Substitutions in a nanobody designed against a DUF4265 domain protein

The target was a DUF4265 domain-containing protein from Pseudomonadota, and the sequence used may represent a single domain of it: MEKIAFALDIDGDWPPVATEHVWCEKTGSVYELHNAPFFIQCLALGDKFTAEPDPVNGCIFDFVVVEPSGHSLAWIIERAGLKFDDHAHELSSLGLRVEGFPRFDLFAVDVPASVDSDAVNALMDRLESLGFALAFPVWRH

The starting binder was a nanobody (VHH) with this sequence: QLQLVESGGGLVQAGGSMRLSCAASRNIAAYNAGWHRQAPGKQRELVAKIKRDGTNYADSVKGRFTISRDNTKNTVYLQMNSLKVEDTAVYYCAALSELTEKTAWGQGTQVTVSS

Backbone model:
């Protein structure tokens, strides 16, 4: 298990940081992602990927997913007057895992491959209808 | 900076078909993507949009146009069938980030439908 830095591709103000560190397990030349990212695009928890970290700074600039895990990833920002914590029981009841990044009012939601597609899509539709800002950088459900 | 580059426009006879492509420089899946068009002297109008769980079309194009995307190629498509002279416009690709509330626009591609 090792902590790996990804160089982030900033567009204007977003993401608000230049690197993101995630936990990976490396087996041979293949990495496996062990936490849900907040800013890294195109990777979900459990995905296996190849990459060549920069030999000087160790950052990953490019990678190739070689074995998708079947997990999905959603990002959620709280808007004014909304509290995501009021909905935490709904997410946990479906087996979703949520990590918070309070500094940016941001939540990363891991959706395990075994979760029922209709149920999780209905939940995301409800959160959208309540006014949460949602993005789906990896959606396999 | 999200870059969107449209291609596939040109001249086509009425009743014909054309497919527009929009190549994105970033993970297009993270955005709400769509196509808009603007005819000379008219306001830009929504043609089609695609989200996580569905598509939406302007009434004037329903049944004739289909929006789709290929997330592995970071590309959004507009398949236009049964084209009419009234479809003549500059077609723009758009991508809305729900996280930043900003919309990125392409430079547009001209579609001209001749009778």

The site on the target comprised an acidic loop from Asp9 to Trp14, neighbouring loop residues (Gln41, Cys42, Arg79, Phe136, Pro137 and Trp139), a hydrophobic strand surface (Trp75, Ile77 and Ala133 to Ala135) and a helical face (Asn121, Met124, Asp125 and Glu128). Residues are numbered sequentially along each chain, without an antibody numbering scheme. All structures and outcomes were computed predictions, and none was checked experimentally. Each variant was made from, and compared with, the best design so far, termed the reference.

The first variant combined p.Asn27Gly in CDR1 with p.Glu98Arg in CDR3 and was predicted to bind more tightly than the starting design. Asn27 had rested against target Gln41 and Cys42, hydrogen bonding to Gln41 and the Pro137 backbone. Gly27 instead bonded to Gln41 through its backbone, as did binder Ala29, while Ala30 gained contact with the same residue. Glycine may have let CDR1 settle closer to the target. Arg98 exchanged packing against target Leu134 for a salt bridge to Glu128. The two effects could not be separated here, and both substitutions entered the reference.

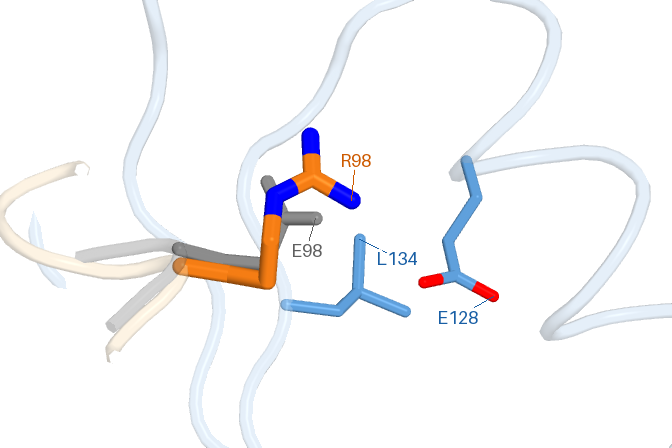
The p.Glu98Arg substitution beside target Glu128 and Leu134, with the old side chain in gray, the new one in orange and target residues in blue. Only one of the repeated predictions is pictured each time, with dashes for its possible hydrogen bonds; the description keeps to bonds found in a majority of the models.

Together, p.Arg98Gln and p.Leu99Ile were predicted to be tolerated, with binding about unchanged. Gln98 lost the salt bridge to target Glu128 but retained a backbone hydrogen bond to Arg79. Ile99 covered the same target residues as leucine (Trp14, Trp75, Ile77 and Ala135) and added its own backbone bond to Arg79. Either both changes mattered little or they offset each other. The reference was kept.

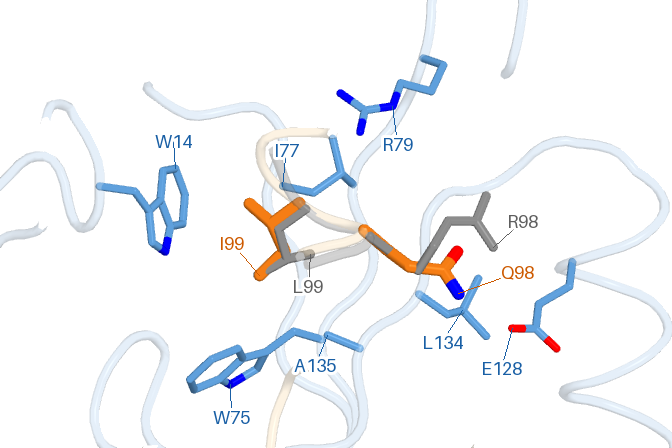
The p.Arg98Gln and p.Leu99Ile substitutions among target Trp14, Trp75, Ile77, Arg79 and Glu128.

Restoring glutamate with p.Arg98Glu gave a predicted gain. The salt bridge to target Glu128 disappeared and Glu98 only grazed Arg79, Ala133 and Leu134, while binder Leu99 acquired a backbone hydrogen bond to Arg79. These contacts did not fully explain the gain, but the salt bridge appeared dispensable. This variant became the reference. It differed from the start only by Gly27, which therefore accounted for the net improvement.

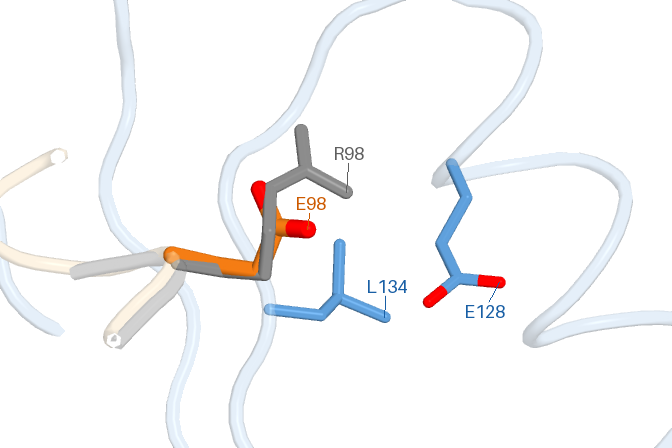
The p.Arg98Glu substitution beside target Glu128 and Leu134.

Predicted affinity was much lower with p.Gly27Asn and p.Leu99Ile. Asn27 recovered its original contacts, but binder Ala29 and Ala30 lost their backbone hydrogen bonds to target Gln41, and Ala29 left Pro137. Ile99 touched target Trp14 in place of Trp75 and lacked the bond to Arg79. Either substitution could have contributed, although the CDR1 changes suggested that asparagine made its contacts at the expense of its neighbours.

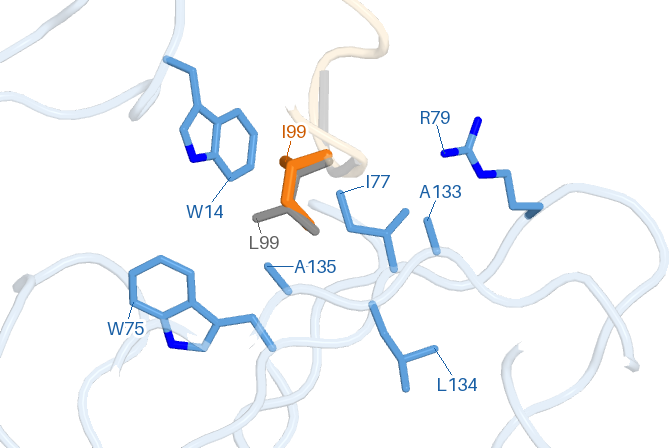
The p.Leu99Ile substitution among target Trp14, Trp75, Ile77, Arg79 and Ala135.

The combination of p.Ala29Tyr, p.Asp53Arg and p.Thr100Leu produced a large predicted loss. Tyr29 lay against target Cys42 and Pro137, but binder positions 27 and 29 no longer bonded to Gln41, and Arg26 lost its packing and hydrogen bond with target Asp9. In CDR2, Arg53 replaced a like-charge approach to target Asp125 with a salt bridge to Asp118, while Leu100 in CDR3 stayed on target Trp14. The bulky tyrosine may have displaced CDR1, though its effect was not isolated.

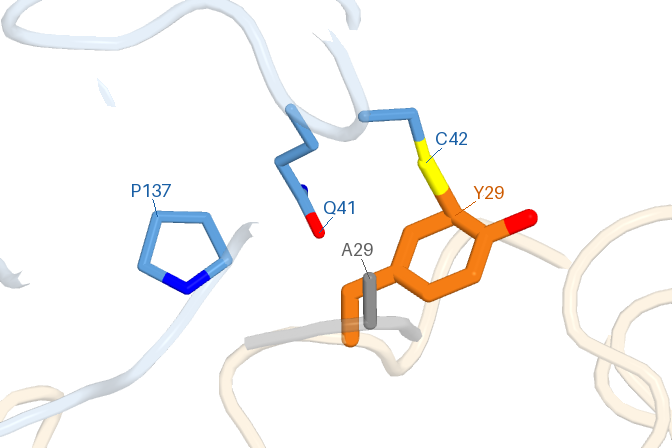
The p.Ala29Tyr substitution beside target Gln41, Cys42 and Pro137.

A variant carrying only p.Asp53Tyr was predicted to bind more weakly. Tyrosine removed the negative charge near target Asp125 and packed against Asn121. Both changes would ordinarily seem favorable, so the contacts did not explain the loss. Asp53 was retained.

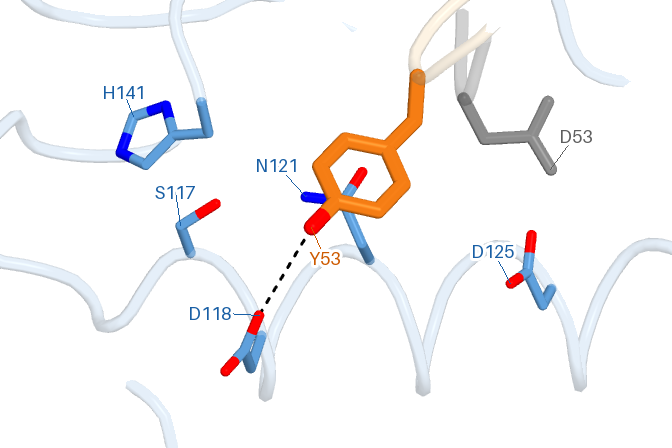
The p.Asp53Tyr substitution near target Asp118, Asn121 and Asp125.

The CDR1 pair p.Ile28Leu and p.Ala29Val was predicted to be severely damaging. In the reference, Ile28 only brushed target Gln41, whereas Ala29 bonded to it through the backbone and sat against Pro137. The variant could not be placed reliably on the target, so its contacts were unknown. A branched valine might have crowded this close approach, but a contribution from Leu28 could not be excluded.

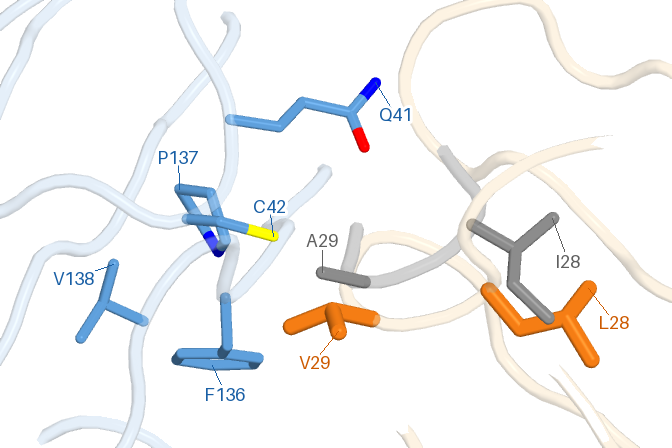
The p.Ile28Leu and p.Ala29Val substitutions with target Gln41, Cys42 and Pro137.

When p.Ala29Val was paired with p.Leu99Ile, predicted binding was much weaker. The substitutions altered both the alanine facing target Gln41 and Pro137 and the leucine lying on Trp75, Ile77 and Ala135, and no dependable binding geometry emerged. All three variants with a bulkier residue at position 29 had now fared poorly, consistent with limited room there, although each carried other changes.

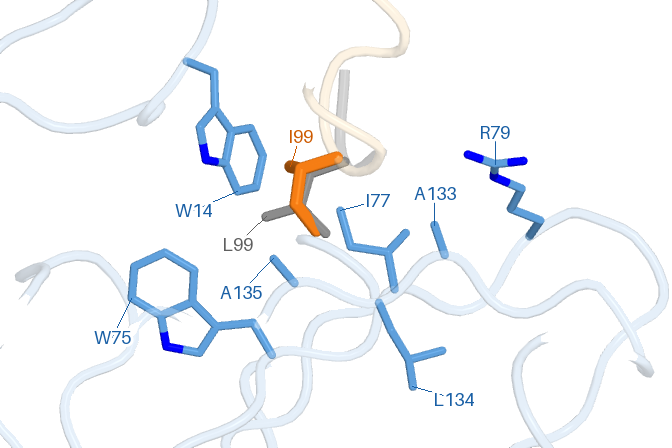
The p.Leu99Ile substitution with target Trp14, Trp75, Ile77 and Ala135.

Introducing p.Ile28Trp with p.Arg52Lys lowered predicted affinity sharply. Binder Arg52 had formed salt bridges to target Asp125 and Glu128, hydrogen bonded to Asn121 and packed against Phe136 and Trp139. Lysine keeps the charge but lacks the flat guanidinium group that can engage several partners at once. That difference was a plausible cause, but the modelled complex was too uncertain to interpret, and the large Trp28 might also have interfered.

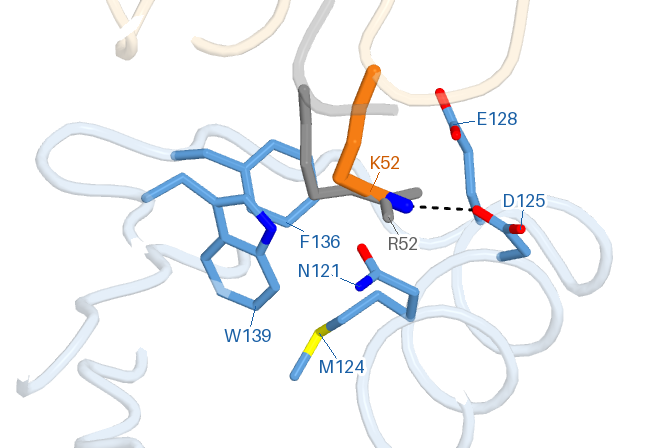
The p.Arg52Lys substitution with target Asn121, Asp125, Glu128, Phe136 and Trp139.

On its own, p.Arg52Val caused a large predicted loss. The short, uncharged valine made no persistent contact with the target, and the nanobody adopted a different pose. This suggested that the hold of Arg52 on the target's acidic helix and nearby aromatic rings helped to orient the whole binder.

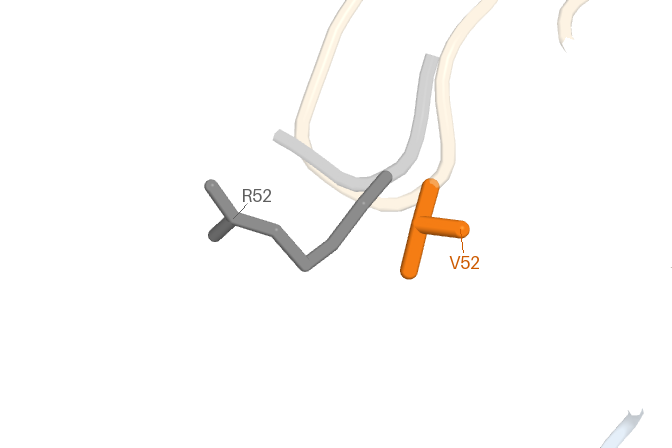
The p.Arg52Val substitution, with the old binder laid onto the new pose and no target residue close enough to be drawn.

The variant with p.Arg52Asn and p.Lys102His was predicted to bind far more weakly. It replaced two positive side chains that had formed salt bridges, Arg52 with target Asp125 and Glu128, and Lys102 with target Asp13. Reduced charge complementarity was a likely reason, although the model gave no trustworthy placement from which to read new contacts.

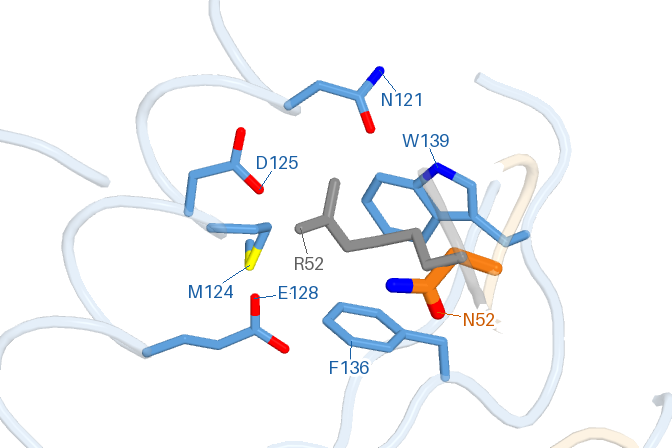
The p.Arg52Asn substitution, laid onto the earlier design's pose, with target Asn121, Asp125, Glu128, Phe136 and Trp139.

Combining p.Tyr31Phe, p.Glu98Ser and p.Leu99Phe was predicted to be highly damaging. Position 31 remained at the margin of the interface, Ser98 hydrogen bonded to target Arg79 and the Leu134 backbone, and Phe99 spread over more of the hydrophobic surface, reaching target Leu106. Binder Lys102, however, lost its salt bridge to Asp13. The contacts did not readily account for so large a loss, and broader packing was evidently no guarantee of improvement.

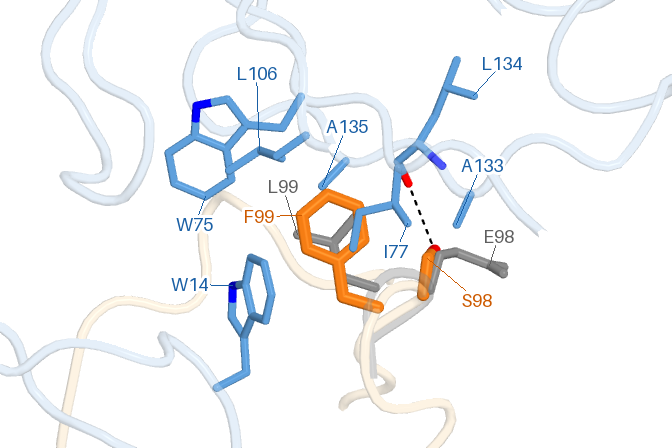
The p.Glu98Ser and p.Leu99Phe substitutions among target Trp14, Trp75, Ile77, Leu106 and Leu134.

With p.Gly27Asn and p.Ala104Tyr, predicted affinity was lower. Tyr104 reached target Asp11, adding packing and a hydrogen bond where alanine had made no lasting contact, while binder Arg26 lost contact with that aspartate. As before, the return of Asn27 coincided with binder Ala29 losing its hold on target Gln41 and Pro137. This recurrence supported the inference that glycine seated CDR1 better.

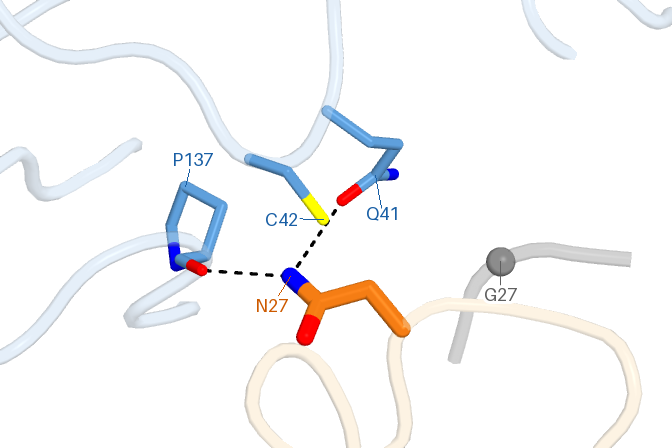
The p.Gly27Asn substitution beside target Gln41, Cys42 and Pro137.

The substitutions p.Arg26Ser and p.Thr100Ile left predicted binding essentially the same. Ser26 gave up the salt bridge and hydrogen bond to target Asp9 and scarcely reached it. Ile100 lay against target Trp14 as threonine had, and binder Leu99 and Glu101 gained some packing. The Arg26 interactions were thus either of little value or compensated in CDR3. Neither substitution was carried forward.

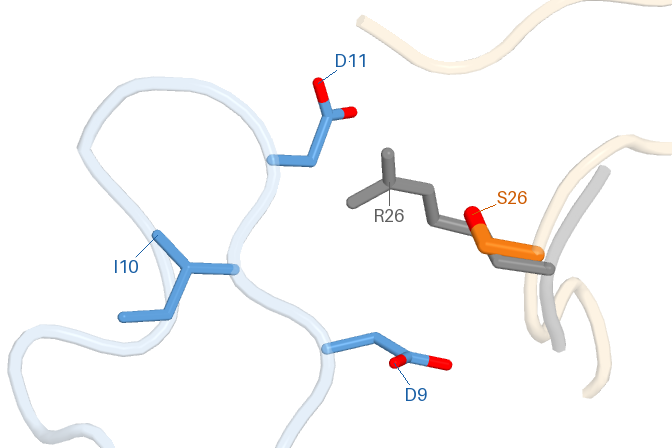
The p.Arg26Ser substitution beside target Asp9, Ile10 and Asp11.

Tested alone, p.Lys102His resulted in a predicted loss. The salt bridge to target Asp13 gave way to a glancing contact with Asp11. Histidine is shorter than lysine and mostly uncharged at neutral pH, which probably made it a poorer partner for this acidic loop.

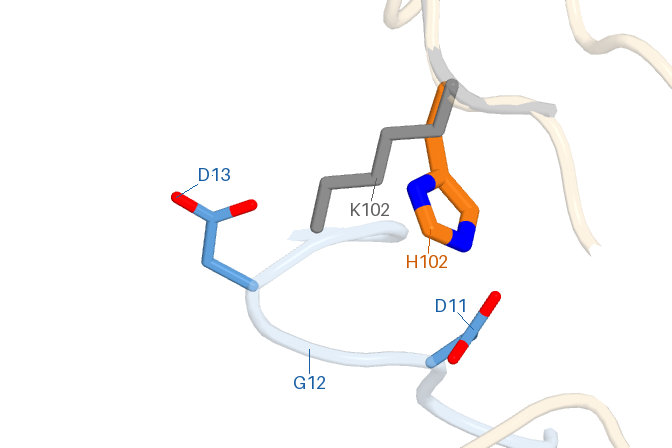
The p.Lys102His substitution beside target Asp11, Gly12 and Asp13.

Predicted binding was far weaker after p.Arg52Ser. Serine has neither the reach nor the charge to bridge target Asp125 and Glu128, and offers little surface to Phe136 and Trp139. The position of the nanobody was left unresolved. Like valine, this single substitution pointed to Arg52 as an anchor.

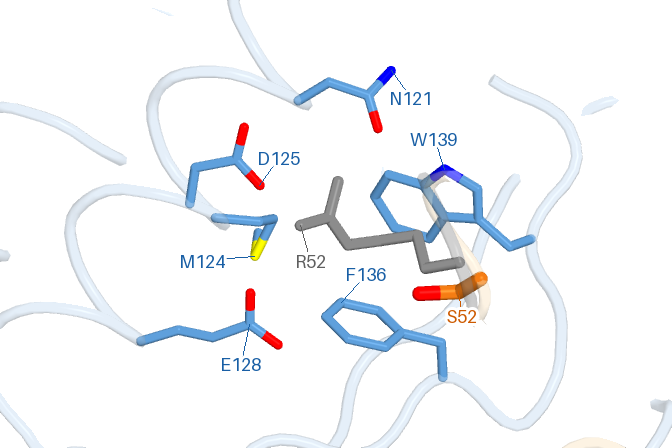
The p.Arg52Ser substitution, laid onto the earlier design's pose, with target Asn121, Asp125, Glu128, Phe136 and Trp139.

The combination of p.Arg26Gln, p.Ala33Val and p.Leu96Tyr was predicted to be advantageous. Gln26 still packed against target Asp9 but made none of arginine's polar bonds, and positions 33 and 96 had no consistent target contact before or after. Elsewhere, binder Tyr31 gained a hydrogen bond to target Asp11, Leu2 packed against that same residue, and Glu98 met target Leu134, while Lys102 lost its salt bridge. The larger Val33 and Tyr96 may have adjusted the loops from within the nanobody, but no single substitution could be credited. All three entered the reference.

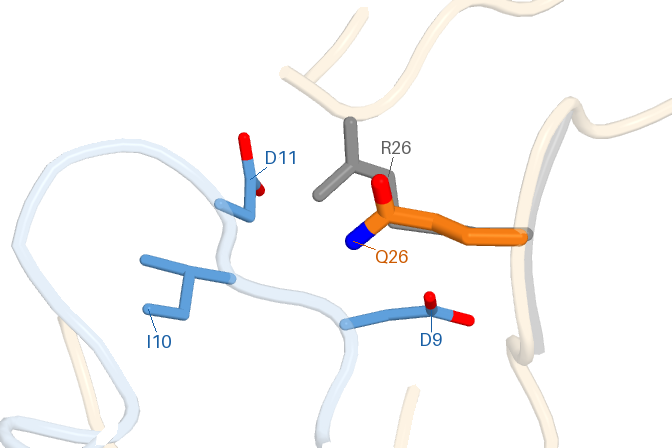
The p.Arg26Gln substitution beside target Asp9, Ile10 and Asp11.

Against this reference, p.Ala29Ser with p.Ala30Met gave lower predicted affinity. Ser29 added hydrogen bonds to target Gln41 and the Pro137 backbone, and Met30 reached target Trp14 and Ala135 while leaving Pro137. Binder Arg52 lost its packing against target Met124, and Glu98 came close to the like charge of target Glu128. The larger side chains may have gained local contacts by shifting the rest of the interface.

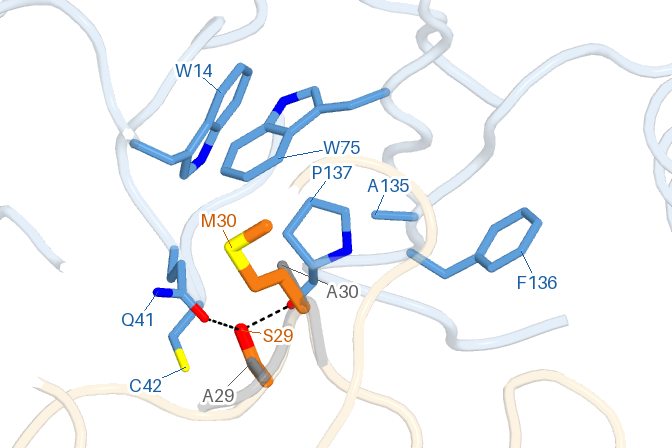
The p.Ala29Ser and p.Ala30Met substitutions among target Trp14, Gln41, Trp75, Ala135 and Pro137.

The best design overall carried p.Arg26Gln, p.Asn27Gly, p.Ala33Val and p.Leu96Tyr. It was predicted to bind far more tightly than the start, and its interface was modelled with confidence. Its sequence was: QLQLVESGGGLVQAGGSMRLSCAASQGIAAYNVGWHRQAPGKQRELVAKIKRDGTNYADSVKGRFTISRDNTKNTVYLQMNSLKVEDTAVYYCAAYSELTEKTAWGQGTQVTVSS

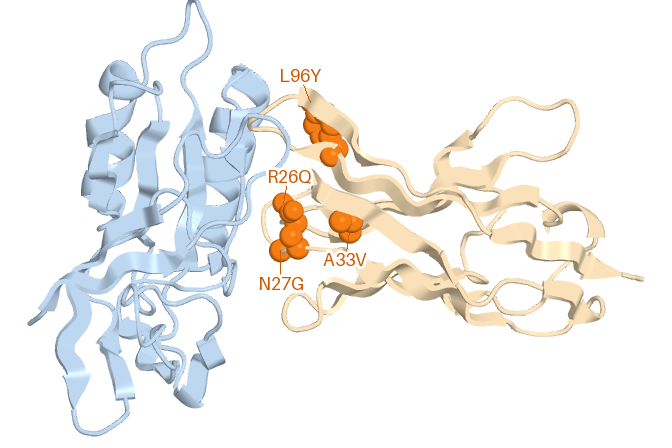
The whole final complex, with the target in pale blue, the binder in pale orange and the side chains that differ from the start as orange spheres.

Against this target, the predictions favored an arginine at binder position 52, pairing with target Asp125 and Glu128, bonding to Asn121 and lying against Met124, Phe136 and Trp139. Every variant that replaced it showed a large predicted loss. In CDR1 they favored glycine at 27 and alanines at 29 and 30, small residues whose backbones could bond to target Gln41, although the evidence for the alanines came only from combined substitutions. In CDR3, Leu99 covered the hydrophobic patch of target Trp14, Trp75, Ile77 and Ala135, with Thr100 on Trp14 and both Glu98 and Glu101 engaging target Arg79. Isoleucine at 99 was tolerated in only one combination, and glutamate was preferred to arginine at 98.

Along the target's acidic loop, binder Leu2 and Tyr31 held Asp11, and position 26 did not require a positive charge. Lysine was preferred to histidine at 102, even though its salt bridge was absent from the best design. Val33 and Tyr96 were favored as a set with Gln26. The predictions argued against replacing Arg52, enlarging the small CDR1 residues or exchanging Asp53 for tyrosine, and more generally against adding contacts at one position at the cost of the fit around it.